Engineer: The target is dynein axonemal heavy chain 6-like from Bilateria, possibly a single domain: MDINAERPKVRLLLDEVQVSIDELQNQAFQYKSFQKNFKVEVTKYEALEELSAEVKLKQLLWDSLEEWDALQAGWMECKFEELDPETLSAQVNKYAKCVNQLEKGLPPNSVVPRLKEHVEGMREKV

The starting design is a 65-residue minibinder: SDEREAELVFKLKVRALKFILDNIDNGNFDYADDIRDIVKDALKSHGADEDVEEILLFIIERLLQ

The two are predicted to dock like this:
């Protein structure tokens, strides 16, 4: 998969899925309100909530890919003496935590390893 | 009943969205036939009326556009 070429299609599709999830969550909210008013067992909608969480993680993944590319480009334009080691280390650690979150929260996919390789490669240089 | 049909439509929408998400990172954007198969199997399992099946397939296909 060419991440840069497919990014617009992925973003559009994630947006459309999010709209559909919002509609389903509104329906679930109305059903729950009815169940509460009639004092019956309230449906949990666990599959929908898991889906919502997964969409948020996929949005984070594709956001992080774009943000990392911008950071790396900025680092390549700086002179070595202009790079602040503490700031650089903090930025790398932020995305290392992000990779861990994505690995734990997402099903196996082909994109998280690409972000992980980039972040770990930079961590070894710092 | 209408309540049973609404619950089925809700569940099928969730399943279709999950299938789309599972394929999005692989660059696979051509899953219309797979979604139709999922909906068809679910309708067959519930013994849904032909009109309900047609409506559900129309809704699922719209999510793929």
């Amino acid at each position: 998969m060419d991440i840069n070429a497919e990014r617009p299609k992925v973003r559009l599709l994630l947006d459309e899925v999010q709209v559909s999830i919002d509609e389903l969550q509104n329906q679930a909210f109305q059903y729950k309100s009815f169940q509460k008013n009639f004092k019956v067992e309230v449906t949990k909608y666990e599959a929908l909530e898991e889906l919502s969480a997964e969409v948020k993680l996929k949005q984070l993944l594709w956001d992080s890919l774009e943000e990392w590319d911008a950071l790396q480009a900025g680092w390549m334009e700086c002179k070595f003496e202009e790079l602040d080691p503490e700031t650089l280390s903090a930025q790398v650690n932020k995305y290392a935590k992000c990779v861990n979150q994505l690995e734990k929260g997402l099903p196996p996919n082909s994109v998280v390893p690409r972000l992980k390789e980039h972040v770990e490669g930079m961590r070894e240089k710092v | 009943s209408d309540e049973r049909e609404a619950e089925l439509v809700f569940k099928l929408k969730v399943r279709a969205l999950k299938f789309i998400l599972d394929n999005i990172d692989n660059g696979n954007f051509d899953y219309a036939d797979d979604i139709r198969d999922i909906v068809k199997d679910a309708l067959k399992s519930h013994g849904a009326d032909e009109d309900v099946e047609e409506i559900l397939l129309f809704i699922i296909e719209r999510l793929l556009q």

Where do they meet?

Analyst: The binder's first helix lies along a helical, largely hydrophobic surface that includes target Val10, Leu13, Val17, Leu24, Leu48 and Leu51, bordered by target Glu54 and Lys58. All structures and binding effects here are computed, not measured.

Engineer: The first candidate changes the binder's first helix with Asp25Asn. The aspartate salt-bridges target Lys58 and hydrogen-bonds to target Trp62. Is the predicted effect on affinity positive, negative, or null?

Analyst: Negative, and no reliable pose emerges. Asparagine has a similar size but no charge, so the salt bridge probably matters. The starting design remains the incumbent.

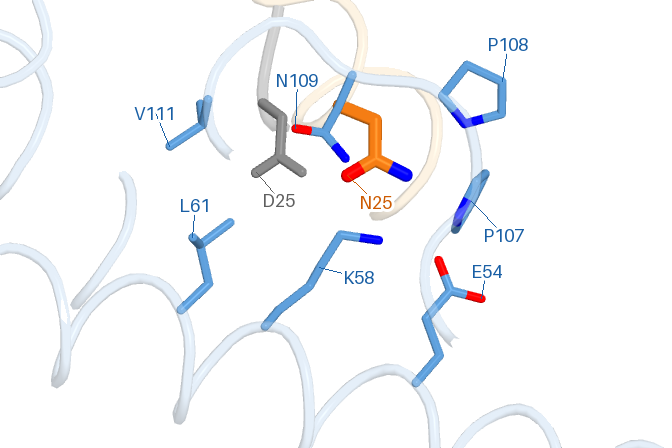
Asp25Asn near target Lys58 and Asn109, with the old side chain gray, the new one orange and target residues blue. These views use one predicted model apiece and draw its polar contacts as dashes; only those that persist from model to model count as bonds in the text.

Engineer: Next come Ile24Pro, Gly47Ala and Asp51Val. Binder Ile24 rests against target Val10, Leu13 and Leu14; the others, in a loop and the third helix, lack steady contacts. Is this candidate predicted to bind less well than the incumbent?

Analyst: Yes, far less well, with no dependable placement. Proline plausibly disrupts the first helix, though its effect isn't isolated.

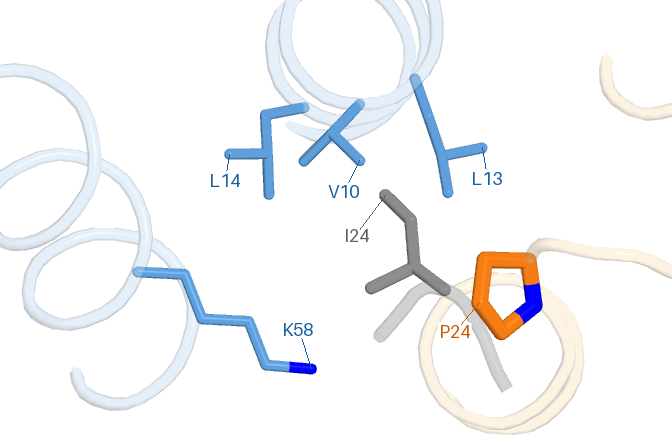
Ile24Pro beside target Val10, Leu13 and Leu14.

Engineer: Lys18Ser replaces a first-helix lysine paired with target Glu54. I need a binder at least as good as the incumbent. Does this clear that bar?

Analyst: Yes, it roughly matches it in prediction, without displacing it. Serine only grazes target Leu51, suggesting that the salt bridge is dispensable.

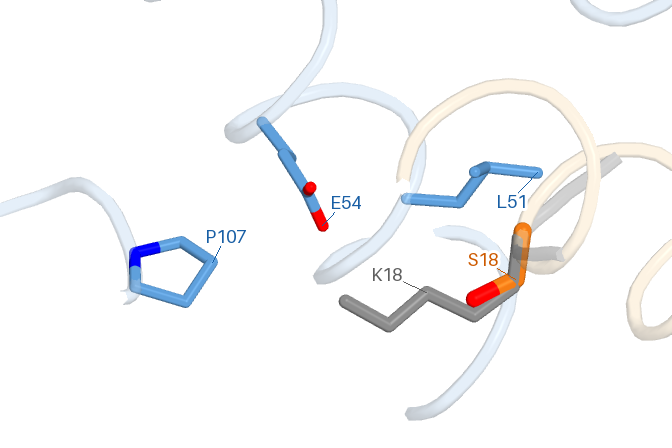
Lys18Ser near target Leu51 and Glu54.

Engineer: Phe10Tyr, Ile20Phe and Asp22Ala all alter the first helix. The phenylalanine contacts target Leu24, Tyr45 and Leu48, the isoleucine meets target Leu13, and the aspartate sits near like-charged target Glu54. How is the computed favorability of binding affected?

Analyst: It goes down sharply. Extra bulk at binder position 20 could interfere, but without a trustworthy pose the cause stays open.

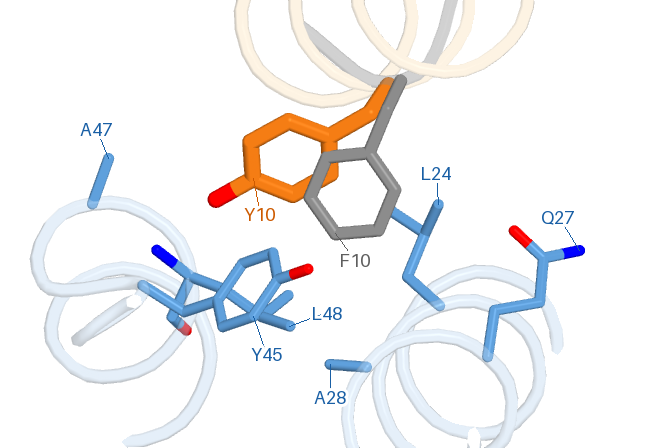
Phe10Tyr among target Leu24, Tyr45 and Leu48.

Engineer: On the same helix, take Val14Met, Leu21Asp and Asn26Leu. The valine touches target Ala47 and Leu48, the leucine target Val17, Leu51 and Val55, and the asparagine hydrogen-bonds to target Ser110. Does the modelled grip weaken or strengthen?

Analyst: It weakens greatly, leaving the pose uncertain. Burying aspartate's charge among hydrophobic side chains is one likely cost.

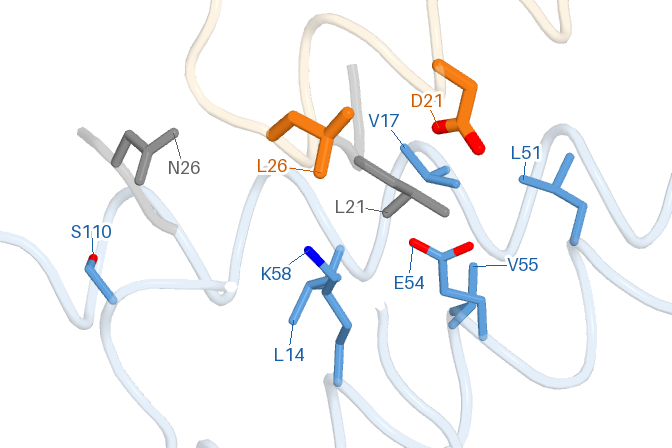
Leu21Asp and Asn26Leu laid onto the earlier pose, with target Val17, Leu51 and Ser110.

Engineer: Val14Asp and Ile20Tyr change the contacts with target Ala47, Leu48 and Leu13, while Phe29Leu replaces a loop residue lying against target Lys9, Val10 and Leu13. Is the expected effect on affinity positive, negative, or null?

Analyst: Strongly negative, with no convincing pose. Again a charge faces a nonpolar patch, although any of these mutations could contribute.

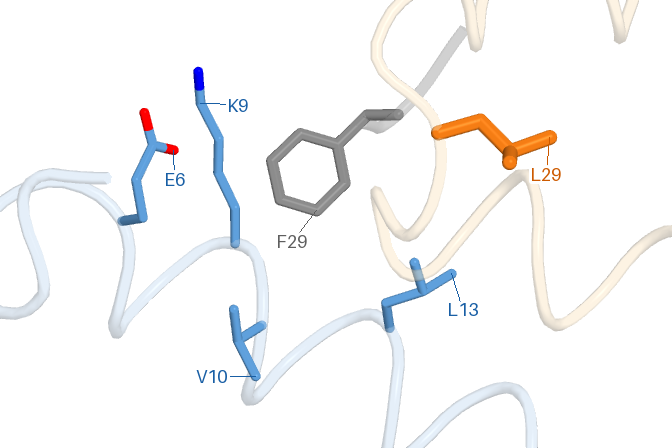
Phe29Leu laid onto the earlier pose, near target Lys9, Val10 and Leu13.

Engineer: Consider Asp22Arg, Ile24Val and Tyr31Leu. The aspartate neighbors target Glu54, the isoleucine covers target Val10, Leu13 and Leu14, and the loop tyrosine touches target Leu13. Is predicted binding poorer than the incumbent's?

Analyst: Yes, poorer. Arginine pairs with target Glu54 in place of binder Lys18, but valine misses target Leu14 and leucine only brushes target Leu13. The lost packing may outweigh any electrostatic gain.

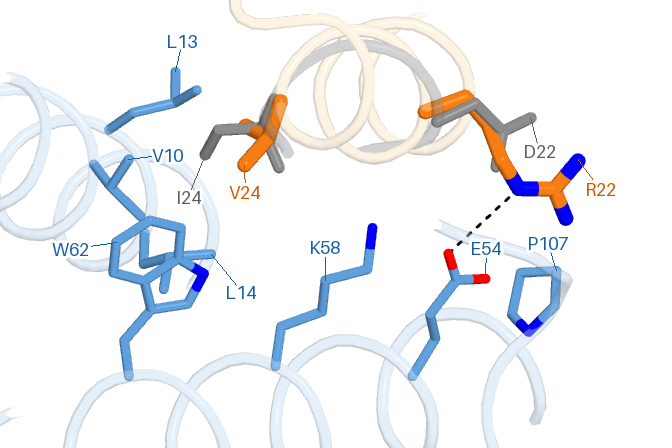
Ile24Val and Asp22Arg with target Val10, Leu13, Leu14 and Glu54.

Engineer: Now Glu7Met, Phe10Tyr and Leu63Phe. The first-helix glutamate has no steady partner, the phenylalanine meets target Leu24, Tyr45 and Leu48, and the third-helix leucine skims target Ser20. Does this candidate reach the incumbent's bar?

Analyst: Yes, it surpasses it in prediction and becomes the incumbent. Binder Phe63 settles against target Glu16 and Val17, and binder Arg62 hydrogen-bonds to target Ser20. Tyrosine bonds to the backbone of target Leu48, while methionine grazes target Thr43 and Tyr45. Recruiting the third helix may explain the gain, though no mutation is isolated.

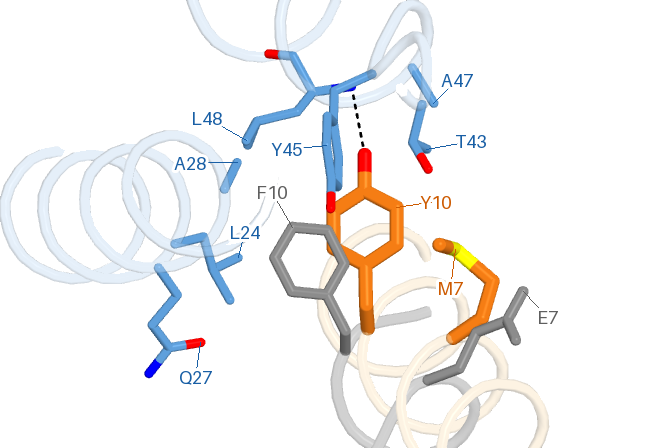
Phe10Tyr and Glu7Met near target Thr43, Tyr45 and Leu48.

Engineer: Next are Tyr10Phe, Leu21Ala and Asp22Arg. The tyrosine makes that backbone bond, the leucine contacts target Val17, Leu51, Val55 and Lys58, and the aspartate still faces target Glu54. What happens to the computed favorability of binding?

Analyst: It goes up, and all three carry forward. Phenylalanine regains target Leu24, alanine keeps contact with target Lys58, and arginine takes over binder Lys18's salt bridge to target Glu54. Turning repulsion into attraction plausibly helps, though it doesn't suffice in the earlier Asp22Arg candidate.

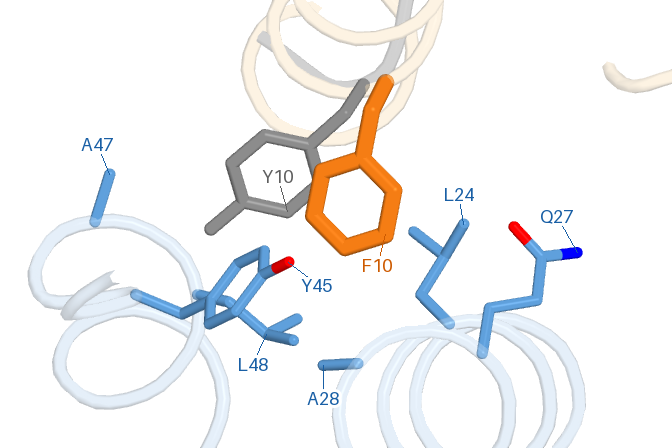
Tyr10Phe among target Leu24, Tyr45 and Leu48.

Engineer: Take Leu17Glu, Ala21Glu and Phe63Leu. The first-helix leucine touches target Ser20 and Leu51, the alanine target Lys58, and the phenylalanine target Glu16 and Val17. Does the predicted grip loosen or tighten?

Analyst: It loosens greatly, with no reliable pose. The glutamates probably pay heavily for shedding water against a hydrophobic surface.

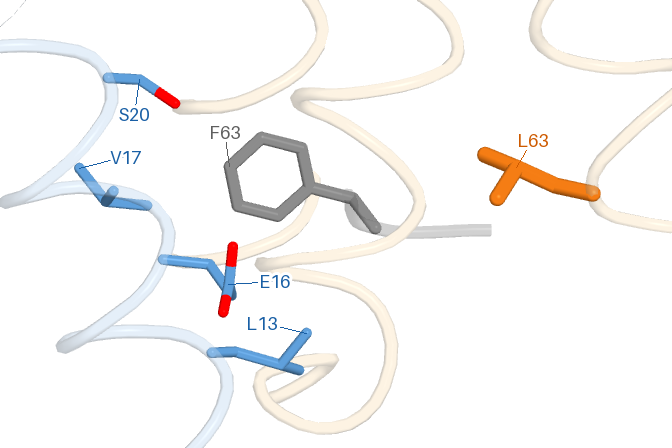
Phe63Leu laid onto the earlier pose, beside target Glu16 and Val17.

Engineer: Leu17Ala and Phe63Arg replace the same leucine and phenylalanine, while Arg22Trp removes the partner of target Glu54. Is the modelled effect on affinity positive, negative, or null?

Analyst: Strongly negative, and the placement is unresolved. Losing hydrophobic packing and a salt bridge together could account for it.

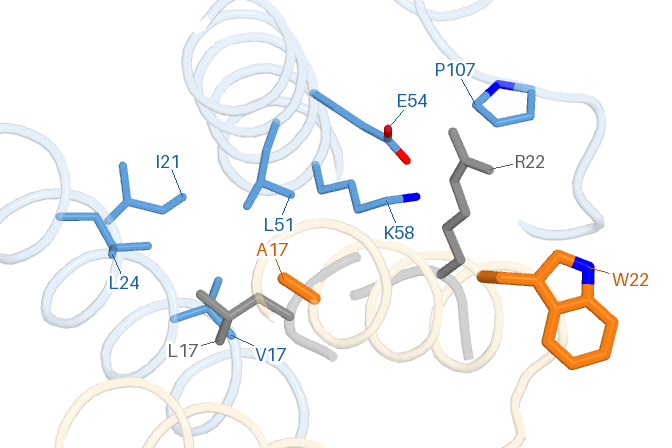
Leu17Ala and Arg22Trp near target Val17, Leu51 and Glu54.

Engineer: His46Gly changes a loop residue with no steady target contact. Is it expected to bind less well than the incumbent?

Analyst: No, better, and it becomes the incumbent. Glycine has no steady contact either, but binder Ile24 regains target Val10, binder Asp25 regains target Asn109, and binder Ala21 gains a backbone hydrogen bond with target Lys58. The effect seems indirect, perhaps through relieved loop strain.

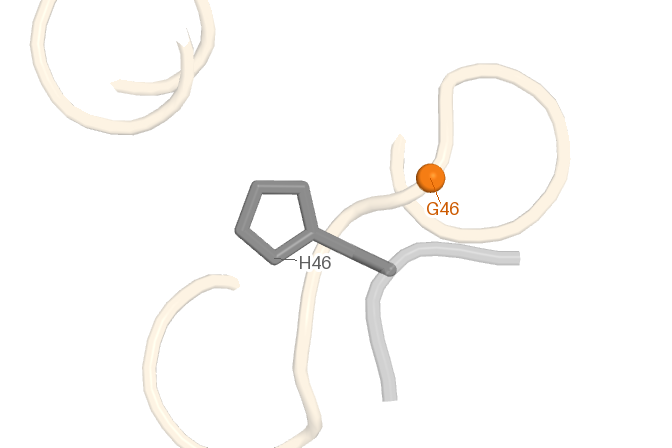
His46Gly, with no target residue close enough to draw.

Engineer: Now Ile20Val, Ile24Val and Ser45Ala. Binder Ile20 brushes target Val17, binder Ile24 covers target Val10, Leu13 and Leu14, and the second-helix serine has no steady partner. Does this meet the incumbent's bar?

Analyst: Yes, predicted binding is about equal, and the incumbent stays. The valines reach the same target residues, which may explain the tolerance.

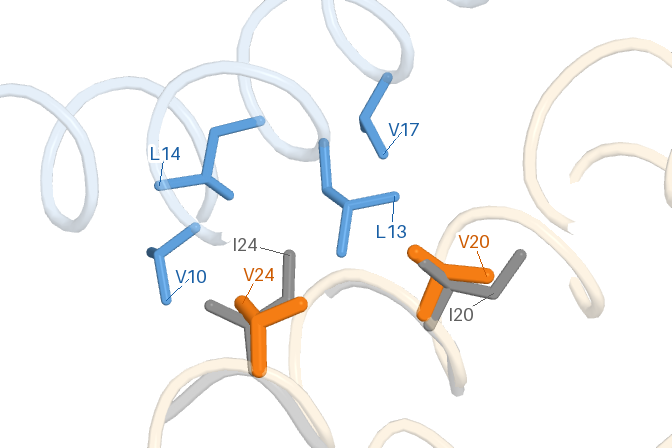
Ile24Val and Ile20Val with target Val10, Leu13, Leu14 and Val17.

Engineer: Ile24Val returns at that patch, with Glu3Arg and Arg62Phe. The first-helix glutamate lacks steady contacts, while binder Arg62 touches target Glu16, hydrogen-bonds to target Ser20 and salt-bridges target Glu23. How does the computed favorability of binding respond?

Analyst: It drops steeply. Binder Phe62 lands on target Leu13, Glu16 and Val17, binder Phe63 loses its packing, and valine misses target Leu14. The new ring seemingly displaces its neighbor while sacrificing polar bonds, though it isn't tested alone.

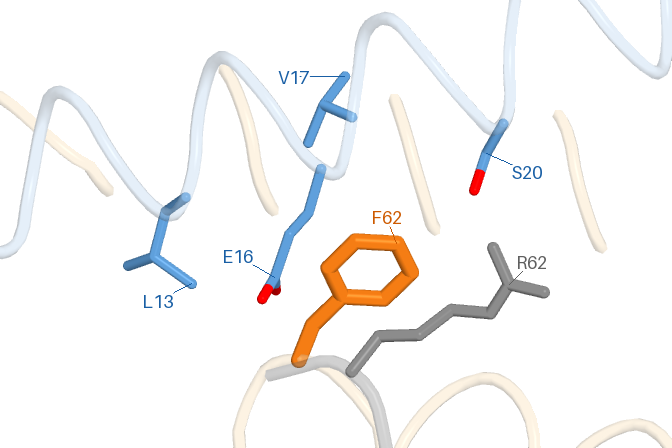
Arg62Phe near target Leu13, Glu16 and Val17, with the old binder laid onto the new pose.

Engineer: Glu5Arg in the first helix joins Ala32Gly and Asp41Lys in the second. None of the old residues steadily touches the target. Does the predicted grip weaken or strengthen?

Analyst: It weakens. The new residues also lack steady contacts, so the interface doesn't explain it. Glycine might destabilize its helix.

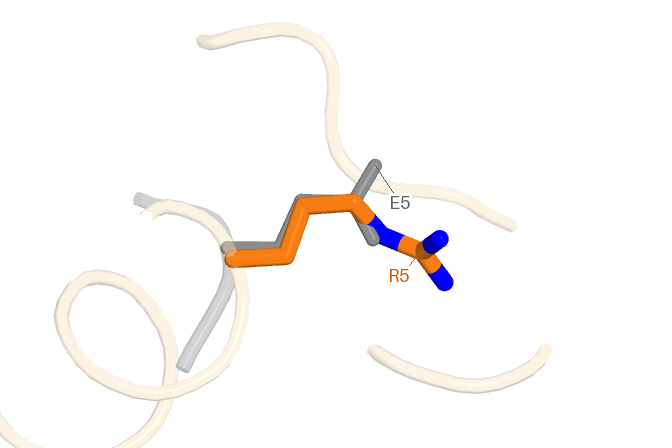
Glu5Arg, with no target residue near enough to show.

Engineer: Consider Glu3Leu, Leu17Ala and Ala21Leu. The glutamate has no steady partner, the leucine contacts target Val17, Ser20 and Leu51, and the alanine meets target Lys58. Is the predicted effect on affinity positive, negative, or null?

Analyst: Strongly negative, without a dependable pose. Earlier incumbents accommodate leucine at position 21, so suspicion falls on trimming binder Leu17.

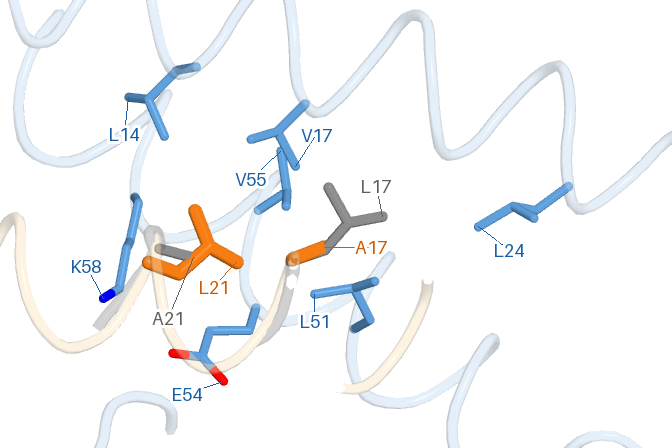
Ala21Leu and Leu17Ala near target Val17, Leu51 and Lys58.

Engineer: Which design comes out best, and what does this target want?

Analyst: The best carries Glu7Met, Leu21Ala, Asp22Arg, His46Gly and Leu63Phe. It has a confidently modelled interface and is predicted to bind far better than the start.

Its sequence is: SDEREAMLVFKLKVRALKFIARNIDNGNFDYADDIRDIVKDALKSGGADEDVEEILLFIIERFLQ

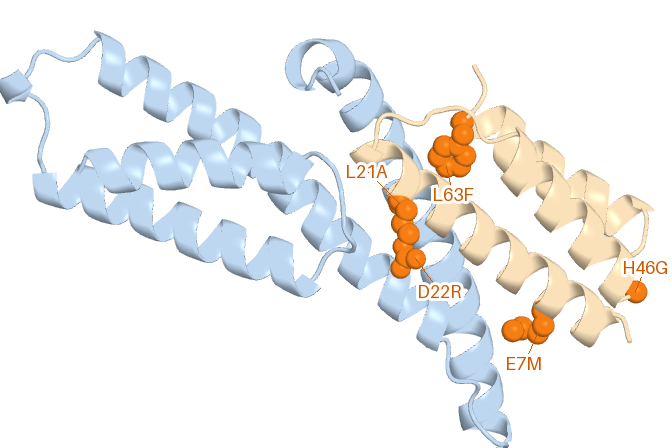
The final complex, with the target pale blue, the binder pale orange and side chains that differ from the start as orange spheres.

Analyst: The predictions favor a hydrophobic first-helix face built from binder Phe10, Val14, Leu17 and Ile24, with alanine sufficient at position 21. Beside it they favor complementary charges: binder Asp25 against target Lys58 and, less certainly, binder Arg22 against target Glu54. They also favor an engaged third helix, with binder Arg62 reaching target Ser20 and Glu23 and an aromatic ring at binder position 63, plus glycine at loop position 46.

They disfavor neutralizing binder Asp25. On evidence from combined mutations only, they also disfavor acids at binder positions 14, 17 and 21, proline in the first helix, shrinking binder Leu17 and replacing binder Arg62 with phenylalanine.